Tuning a minibinder against a Flavobacterium endonuclease III domain protein

A lone phenylalanine stands out among the isoleucines and leucines of this binding site. The target is an endonuclease III domain-containing protein from Flavobacterium, and its partner is a 91-residue minibinder. All structures and effects described here come from computational predictions of the interface, not from measurements.

Target sequence: MTDLHILRVVPRIGIINPTKDGLKAEKQLMAILPKEIWNEIGMAISFLGREICRPKPKCSECPINSVCKYSKKSI

Starting binder: HYPSYYYYSERRRKKILKKVEEKLEKKDNKKIKEIVKIAKKVIKSKKFKKGGEIYFSFLLMLLVIVYVNGYKLSESELKKIKKALEKLEEQ

Here is the predicted structure of the unmutated complex.
Amino acid sequence: MTDLHILRVVPRIGIINPTKDGLKAEKQLMAILPKEIWNEIGMAISFLGREICRPKPKCSECPINSVCKYSKKSI
Amino acid sequence: HYPSYYYYSERRRKKILKKVEEKLEKKDNKKIKEIVKIAKKVIKSKKFKKGGEIYFSFLLMLLVIVYVNGYKLSESELKKIKKALEKLEEQ
């Protein structure tokens, strides 16, 4: 089951291949990651999406701003 | 959408971070080992412990970025990752 926050955040950060397709980005990411952390990373990404990386993202408050590849950063 | 009413305990957060660190160390990469060394200092820092779930999420995200990209990280990207880790430690 896919969380809408994860679908927004994963492609924004550019953790994996540059793609606008959040479902594809999530599937590729999880396939690489150890299954032991899937729940924890999912919750962490969801938390980031709810609190900081919102539809209008609070990039100035994001500690990973410097490594994030999102082209439309905002305050 | 699920409301988030489950929070990780400090012990569980440390356990998960240790698992990720172990997987990173298995990549046997000098640059990754430097990142893990800094992350271990961050985990022990007062600021990180005070930051709770927020700082845990950020640290985990940084380590995942390193894990996924591994040896493909440029020196510039490594420098940015190190700076981000140090911000989690600073107080």
């Amino acid at each position: 089951m896919t969380d809408l926050h994860i679908l927004r955040v994963v492609p924004r950060i550019g953790i994996i291949n540059p793609t606008k397709d959040g479902l594809k980005a999530e599937k590729q990411l999880m396939a690489i990651l150890p299954k032991e952390i899937w729940n924890e990373i999912g919750m962490a990404i969801s938390f980031l999406g709810r609190e900081i990386c919102r539809p209008k993202p609070k990039c100035s408050e994001c500690p990973i701003n410097s490594v994030c590849k999102y082209s439309k950063k905002s305050i | 959408h699920y409301p988030s009413y489950y929070y990780y305990s400090e012990r569980r957060r440390k356990k998960i971070l240790k698992k990720v660190e172990e997987k990173l160390e298995k990549k046997d990469n000098k640059k990754i080992k430097e990142i893990v060394k800094i992350a271990k200092k961050v985990i022990k820092s007062k600021k990180f412990k005070k930051g709770g779930e927020i700082y845990f999420s950020f640290l985990l995200m940084l380590l995942v970025i390193v894990y996924v990209n591994g040896y493909k990280l440029s020196e510039s990207e490594l420098k940015k990752i190190k700076k981000a880790l140090e911000k989690l430690e600073e107080q």

In the starting model, the binder's fourth helix lies across a hydrophobic stretch of the target that includes Ile41, Ala44, Ile45 and that phenylalanine, Phe47. The first helix runs past the target's Glu36, Ile37 and Glu40, and the fifth reaches its Val67 and Lys69. Each mutant makes one change to the running best, initially this starting design.

1. Ser57Thr, in the fourth helix, neither tightens nor loosens the predicted grip on the target. Serine rests against the target's Ala44. Threonine, with its extra methyl group, also reaches the target's Phe47, as does the binder's Tyr6 in this mutant. The added contact brings no evident benefit, and Ser57 stays.

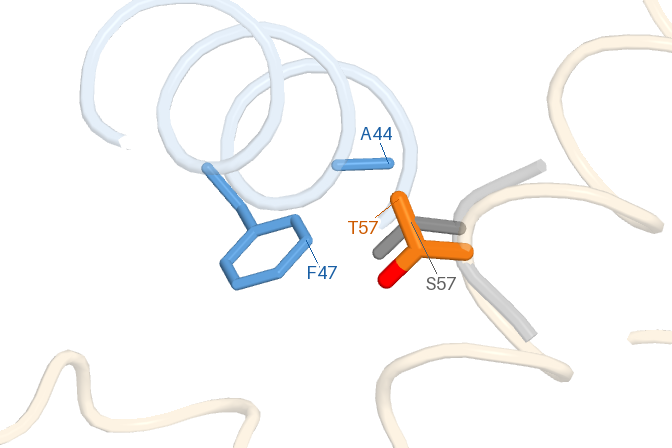
Ser57Thr beside the target's Ala44 and Phe47, with the old side chain in gray, the new one in orange and target residues in blue. The close-ups each come from a single predicted structure, whose polar contacts are dashed; the text counts only contacts that most of the models share.

2. The Phe58Thr mutant looks like a better binder than the running best in the prediction. Phenylalanine touches the target's Ile52 and Pro63, whereas threonine keeps only Pro63. Meanwhile the binder's Ile54 gains contact with Pro63, and its Ile65 with the target's Ile15. Removing the ring may let the fourth helix settle more closely. This mutant becomes the running best.

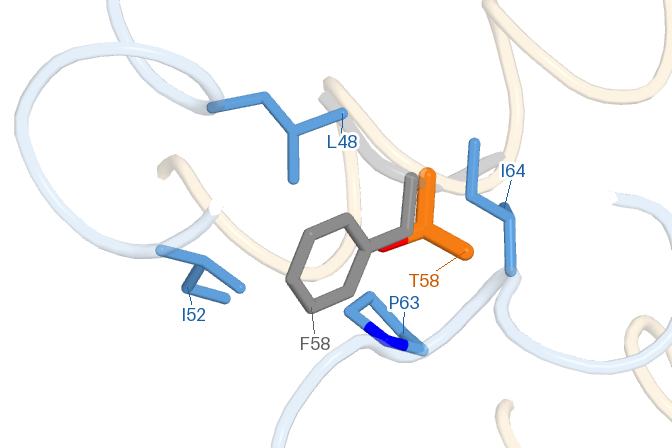
Phe58Thr with the target's Leu48, Ile52, Pro63 and Ile64.

3. For Thr58Tyr, the predicted binding outlook is likely negative. Tyrosine regains the target's Ile52, but the binder's Ile54 loses Pro63 and its Glu53 loses the target's Phe47. Both aromatic residues tried here fare worse than threonine, which suggests that a ring costs its neighbors more than it contributes. Thr58 is kept.

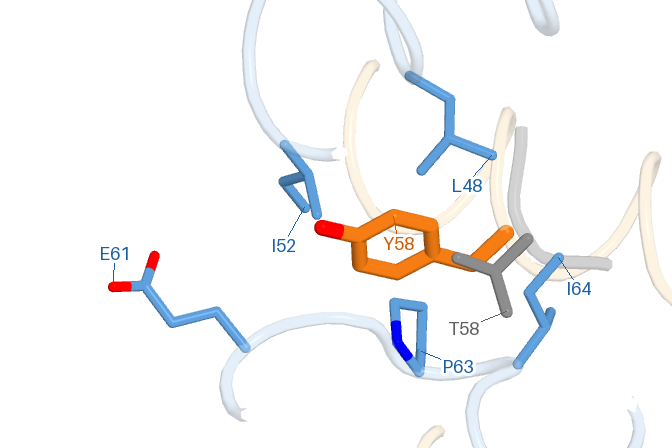
Thr58Tyr with the target's Ile52, Glu61 and Pro63.

4. Ile54Lys leaves the modelled grip about the same. Lysine's long carbon chain preserves isoleucine's contacts with the target's Phe47 and Pro63, and the residue adds a hydrogen bond to the backbone of the target's Glu61. Elsewhere, the target's Glu40 trades its salt bridge with the binder's Arg12 for a hydrogen bond and contact with the binder's Tyr8. Gains and losses may cancel, and Ile54 remains.

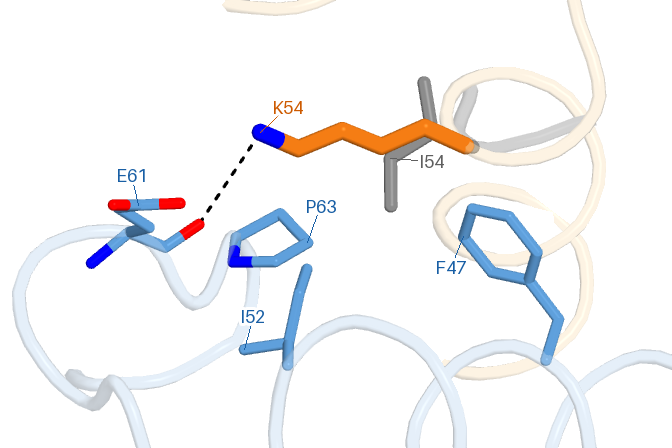
Ile54Lys with the target's Phe47, Glu61 and Pro63.

5. The Lys27Gln mutant is predicted to bind neither better nor worse than the running best. Neither side chain makes lasting contact with the target from this position in the first helix, so the loss of charge probably goes unfelt at the interface. The change is not adopted.

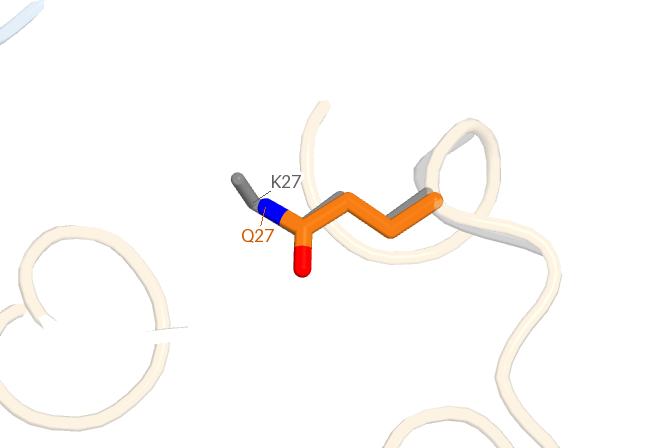
Lys27Gln, with no target residue near enough to be drawn.

6. The computed outlook for Phe56Lys is likely neutral. Phenylalanine leans on the target's Glu40, and lysine, despite its complementary charge, finds no stable partner there. Instead, the binder's Arg13 forms a salt bridge with Glu40, while its Ile54 and Val68 pick up the target's Ile52 and Leu33, respectively. These may make up for the missing ring. Phe56 stays.

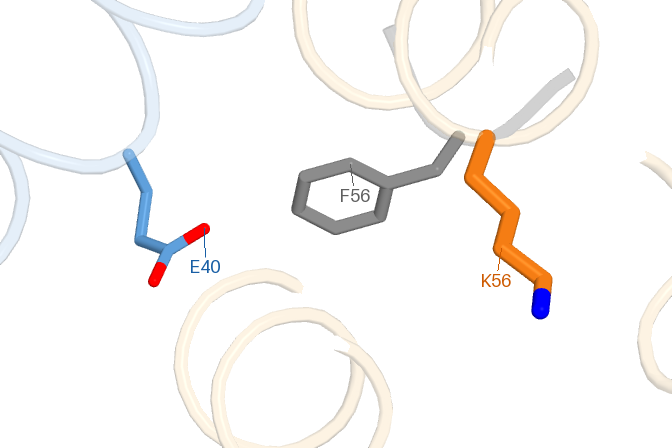
Phe56Lys near the target's Glu40.

7. With Val68Glu, the predicted grip loosens sharply. Valine, in the fourth helix, nestles among the target's Ile15, Ile16 and Ile32. Glutamate touches the same residues, but probably pays heavily for placing a charge among hydrocarbon side chains. The binder's Asn69 also loses its hydrogen bond to the backbone of Ile15, and its Lys19 leaves the target's Glu36. New contacts from the binder's Tyr8 do not rescue the mutant, and Val68 is retained.

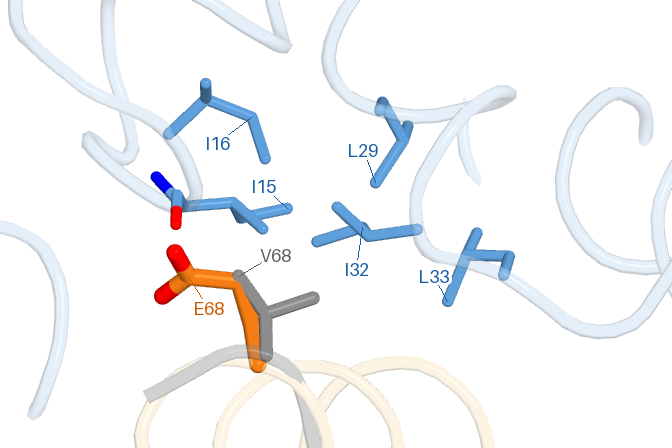
Val68Glu among the target's Ile15, Ile16, Leu29, Ile32 and Leu33.

8. In the model, Glu77Ala looks like neither a better nor a worse binder than the running best. The glutamate, in the fifth helix, forms a salt bridge with the target's Lys69, while alanine only grazes the target's Val67. Salt bridges at the rim of an interface compete with water, which may be why this one seems dispensable. With nothing gained, Glu77 stays.

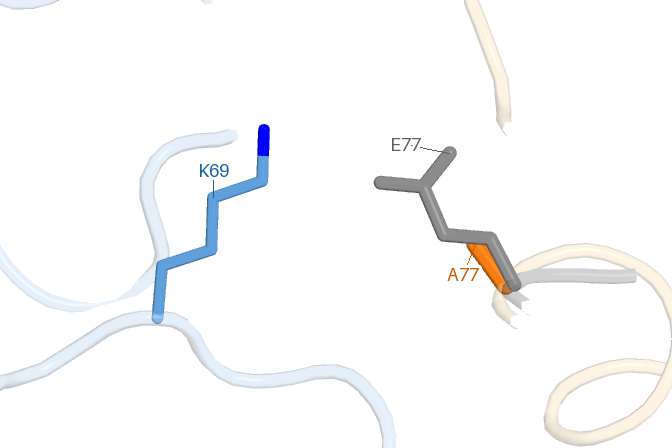
Glu77Ala beside the target's Lys69.

9. Leu60Tyr has a likely negative outlook for predicted binding. Leucine lies against the target's Glu40 and Ile41. Tyrosine keeps both and adds a hydrogen bond to the backbone of the target's Ile37. However, the binder's Arg12 loses its salt bridge with Glu40, and its Lys19 loses the target's Glu36. The ring may be a poor shape for this spot, whatever bond it offers. Leu60 is kept.

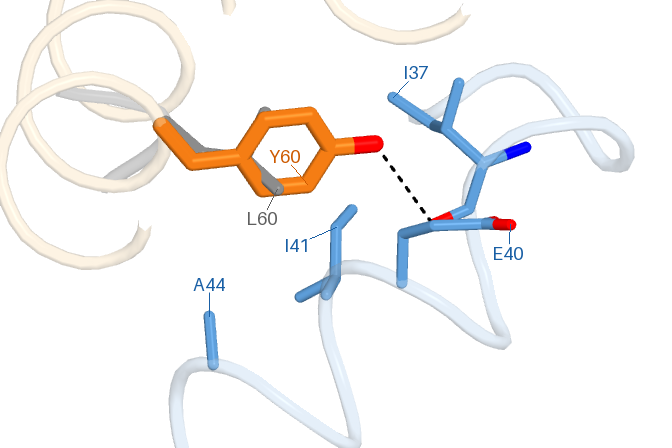
Leu60Tyr with the target's Ile37, Glu40, Ile41 and Ala44.

10. Val68Phe greatly loosens the computed grip. Phenylalanine meets the target's Ile15, Ile16 and Ile32 just as valine does, and the binder's Tyr8 gains the target's Met43, so the contacts alone do not explain the drop. Taken with the glutamate result, it suggests that this hollow needs a side chain that is compact as well as nonpolar. Val68 remains.

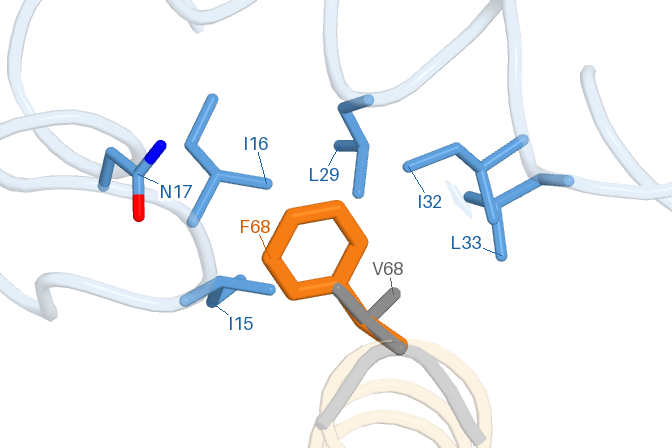
Val68Phe among the target's Ile15, Ile16, Leu29, Ile32 and Leu33.

11. The Met61Ile mutant looks like a stronger binder than the running best, as modelled. In the running best, methionine extends from the fourth helix to the target's Ile15 and Ile45. Isoleucine gives up Ile15 and sits against the target's Ala44, Ile45 and Leu48, while the binder's Ile81 gains contact with the target's Val67. A stiffer, branched side chain plausibly fits this helical surface more snugly. Ile61 joins Thr58 in the new running best.

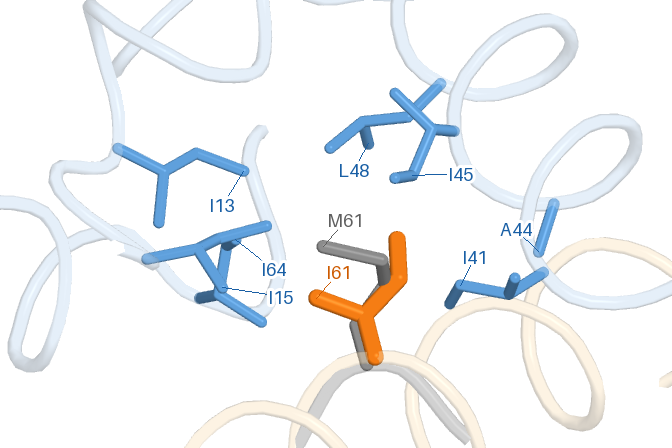
Met61Ile with the target's Ile15, Ala44, Ile45 and Leu48.

12. For Leu60Phe, the computed binding outlook is likely negative. The ring keeps leucine's contacts with the target's Glu40 and Ile41 and adds its Ile37, and the binder's Ile54 gains the target's Ile52. No lost contact accounts for the result. Since tyrosine also falls short here, the likely trouble is the shape of the ring and not just a hydroxyl group. Leu60 stays.

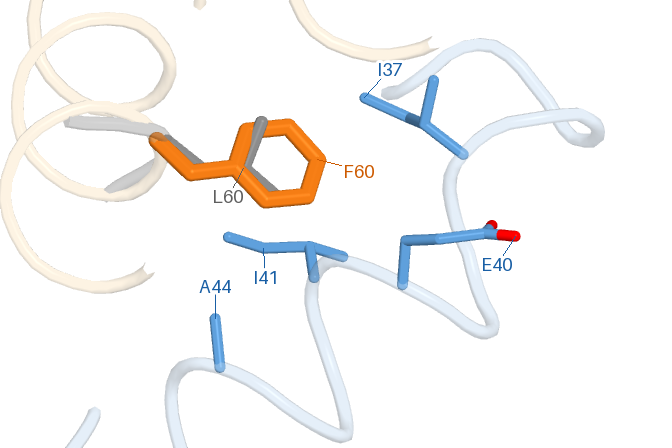
Leu60Phe with the target's Ile37, Glu40, Ile41 and Ala44.

13. Ile16Thr, in the binder's first helix, neither tightens nor loosens the expected grip. Threonine is branched like isoleucine and keeps its contacts with the target's Ile37 and Glu40, while the binder's Ile54 gains the target's Ile52. This partly polar patch seems to accept either side chain. The binder keeps its Ile16.

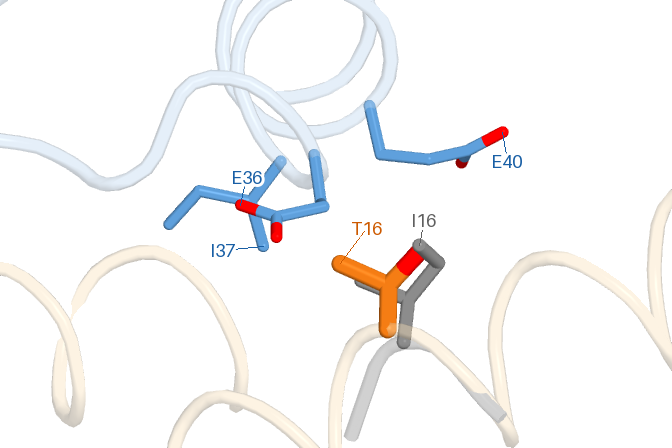
The binder's Ile16Thr change beside the target's Glu36, Ile37 and Glu40.

14. The Val64Phe mutant is predicted to be a worse binder than the running best. Valine, in the fourth helix, touches the target's Leu33 and Ile41. Phenylalanine loses Leu33 and reaches the target's Ile16, Leu29, Trp38, Ile41 and Ile45. Nearby binder residues gain contacts too, but the binder's Ile16 leaves the target's Ile37. The ring may wedge into too small a space, in which case touching more residues would reflect crowding. Val64 is retained.

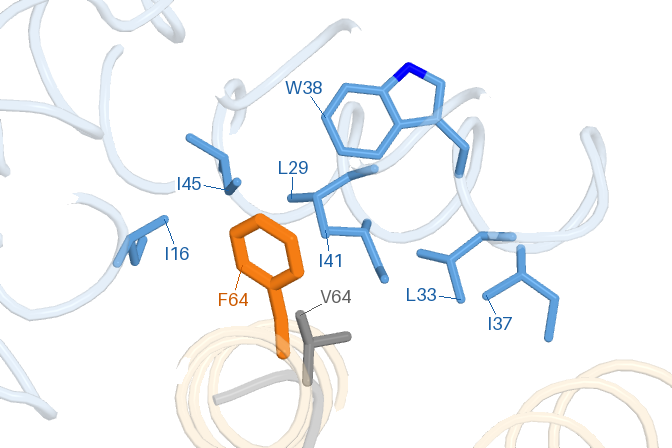
Val64Phe with the target's Ile16, Leu29, Leu33, Trp38, Ile41 and Ile45.

15. The modelled outlook for Leu60Ile is likely negative. Isoleucine keeps the target's Ile41 but shifts from its Glu40 to its Ala44. The binder's Arg12 loses its salt bridge with Glu40 and its Ile16 loses the target's Ile37, although its Lys23 forms a salt bridge with the target's Glu36. Leucine outperforms both rings and its own isomer, so exact shape appears to matter more than size alone. Leu60 is kept.

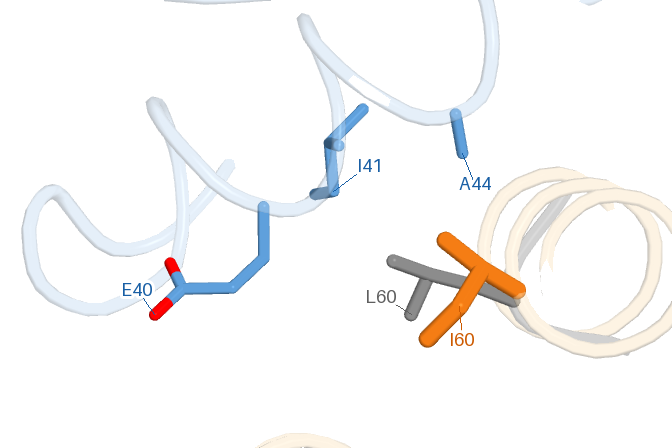
Leu60Ile with the target's Glu40, Ile41 and Ala44.

16. Lys19Ile tightens the predicted grip. In the running best, this first-helix lysine makes no persistent contact with the target, whereas isoleucine rests against the target's Glu36. A glutamate has a short hydrocarbon stem below its charge, and a compact nonpolar residue may cover that stem more reliably than a mobile lysine does. The change is carried forward.

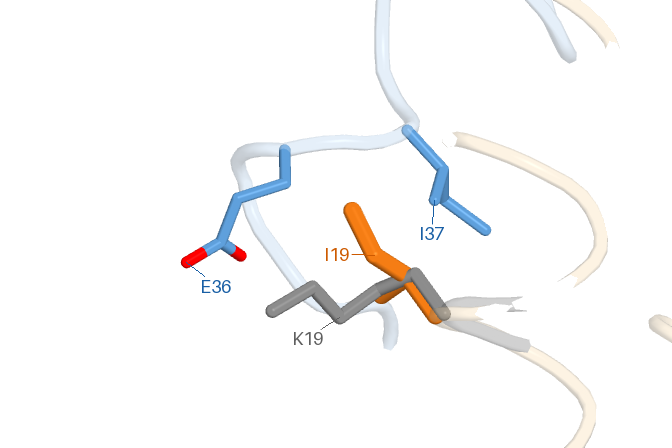
Lys19Ile beside the target's Glu36 and Ile37.

The best design overall combines Lys19Ile, Phe58Thr and Met61Ile. It is predicted to bind far better than the starting design, and its interface is modelled with confidence.

Final binder: HYPSYYYYSERRRKKILKIVEEKLEKKDNKKIKEIVKIAKKVIKSKKFKKGGEIYFSTLLILLVIVYVNGYKLSESELKKIKKALEKLEEQ

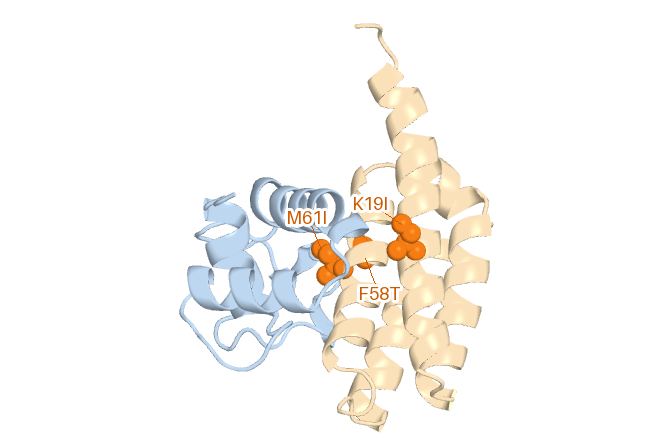
The whole final complex, with the target in pale blue, the binder in pale orange and the side chains that differ from the start as orange spheres.

For this target, the predictions favor a binder whose fourth helix carries closely fitted, mostly aliphatic side chains. They favor leucine at binder position 60 against the target's Glu40 and Ile41, isoleucine at 61 against its Ala44, Ile45 and Leu48, and valine at 64 against its Leu33 and Ile41. The most sensitive position tested is 68, where a small nonpolar valine suits the target's Ile15 and Ile32. A modest threonine at 58 suits the target's Pro63, and in the first helix, isoleucine at 19 does better than lysine beside the target's Glu36.

Binder positions 16, 27, 54, 56, 57 and 77 tolerate the changes tried, and adding or removing a peripheral polar bond there has little predicted effect. The models argue against aromatic rings at 58, 60, 64 and 68, against a negative charge at 68, and against replacing leucine with isoleucine at 60. Across this site, they favor side chains that fit the available space over ones that simply touch more of the target.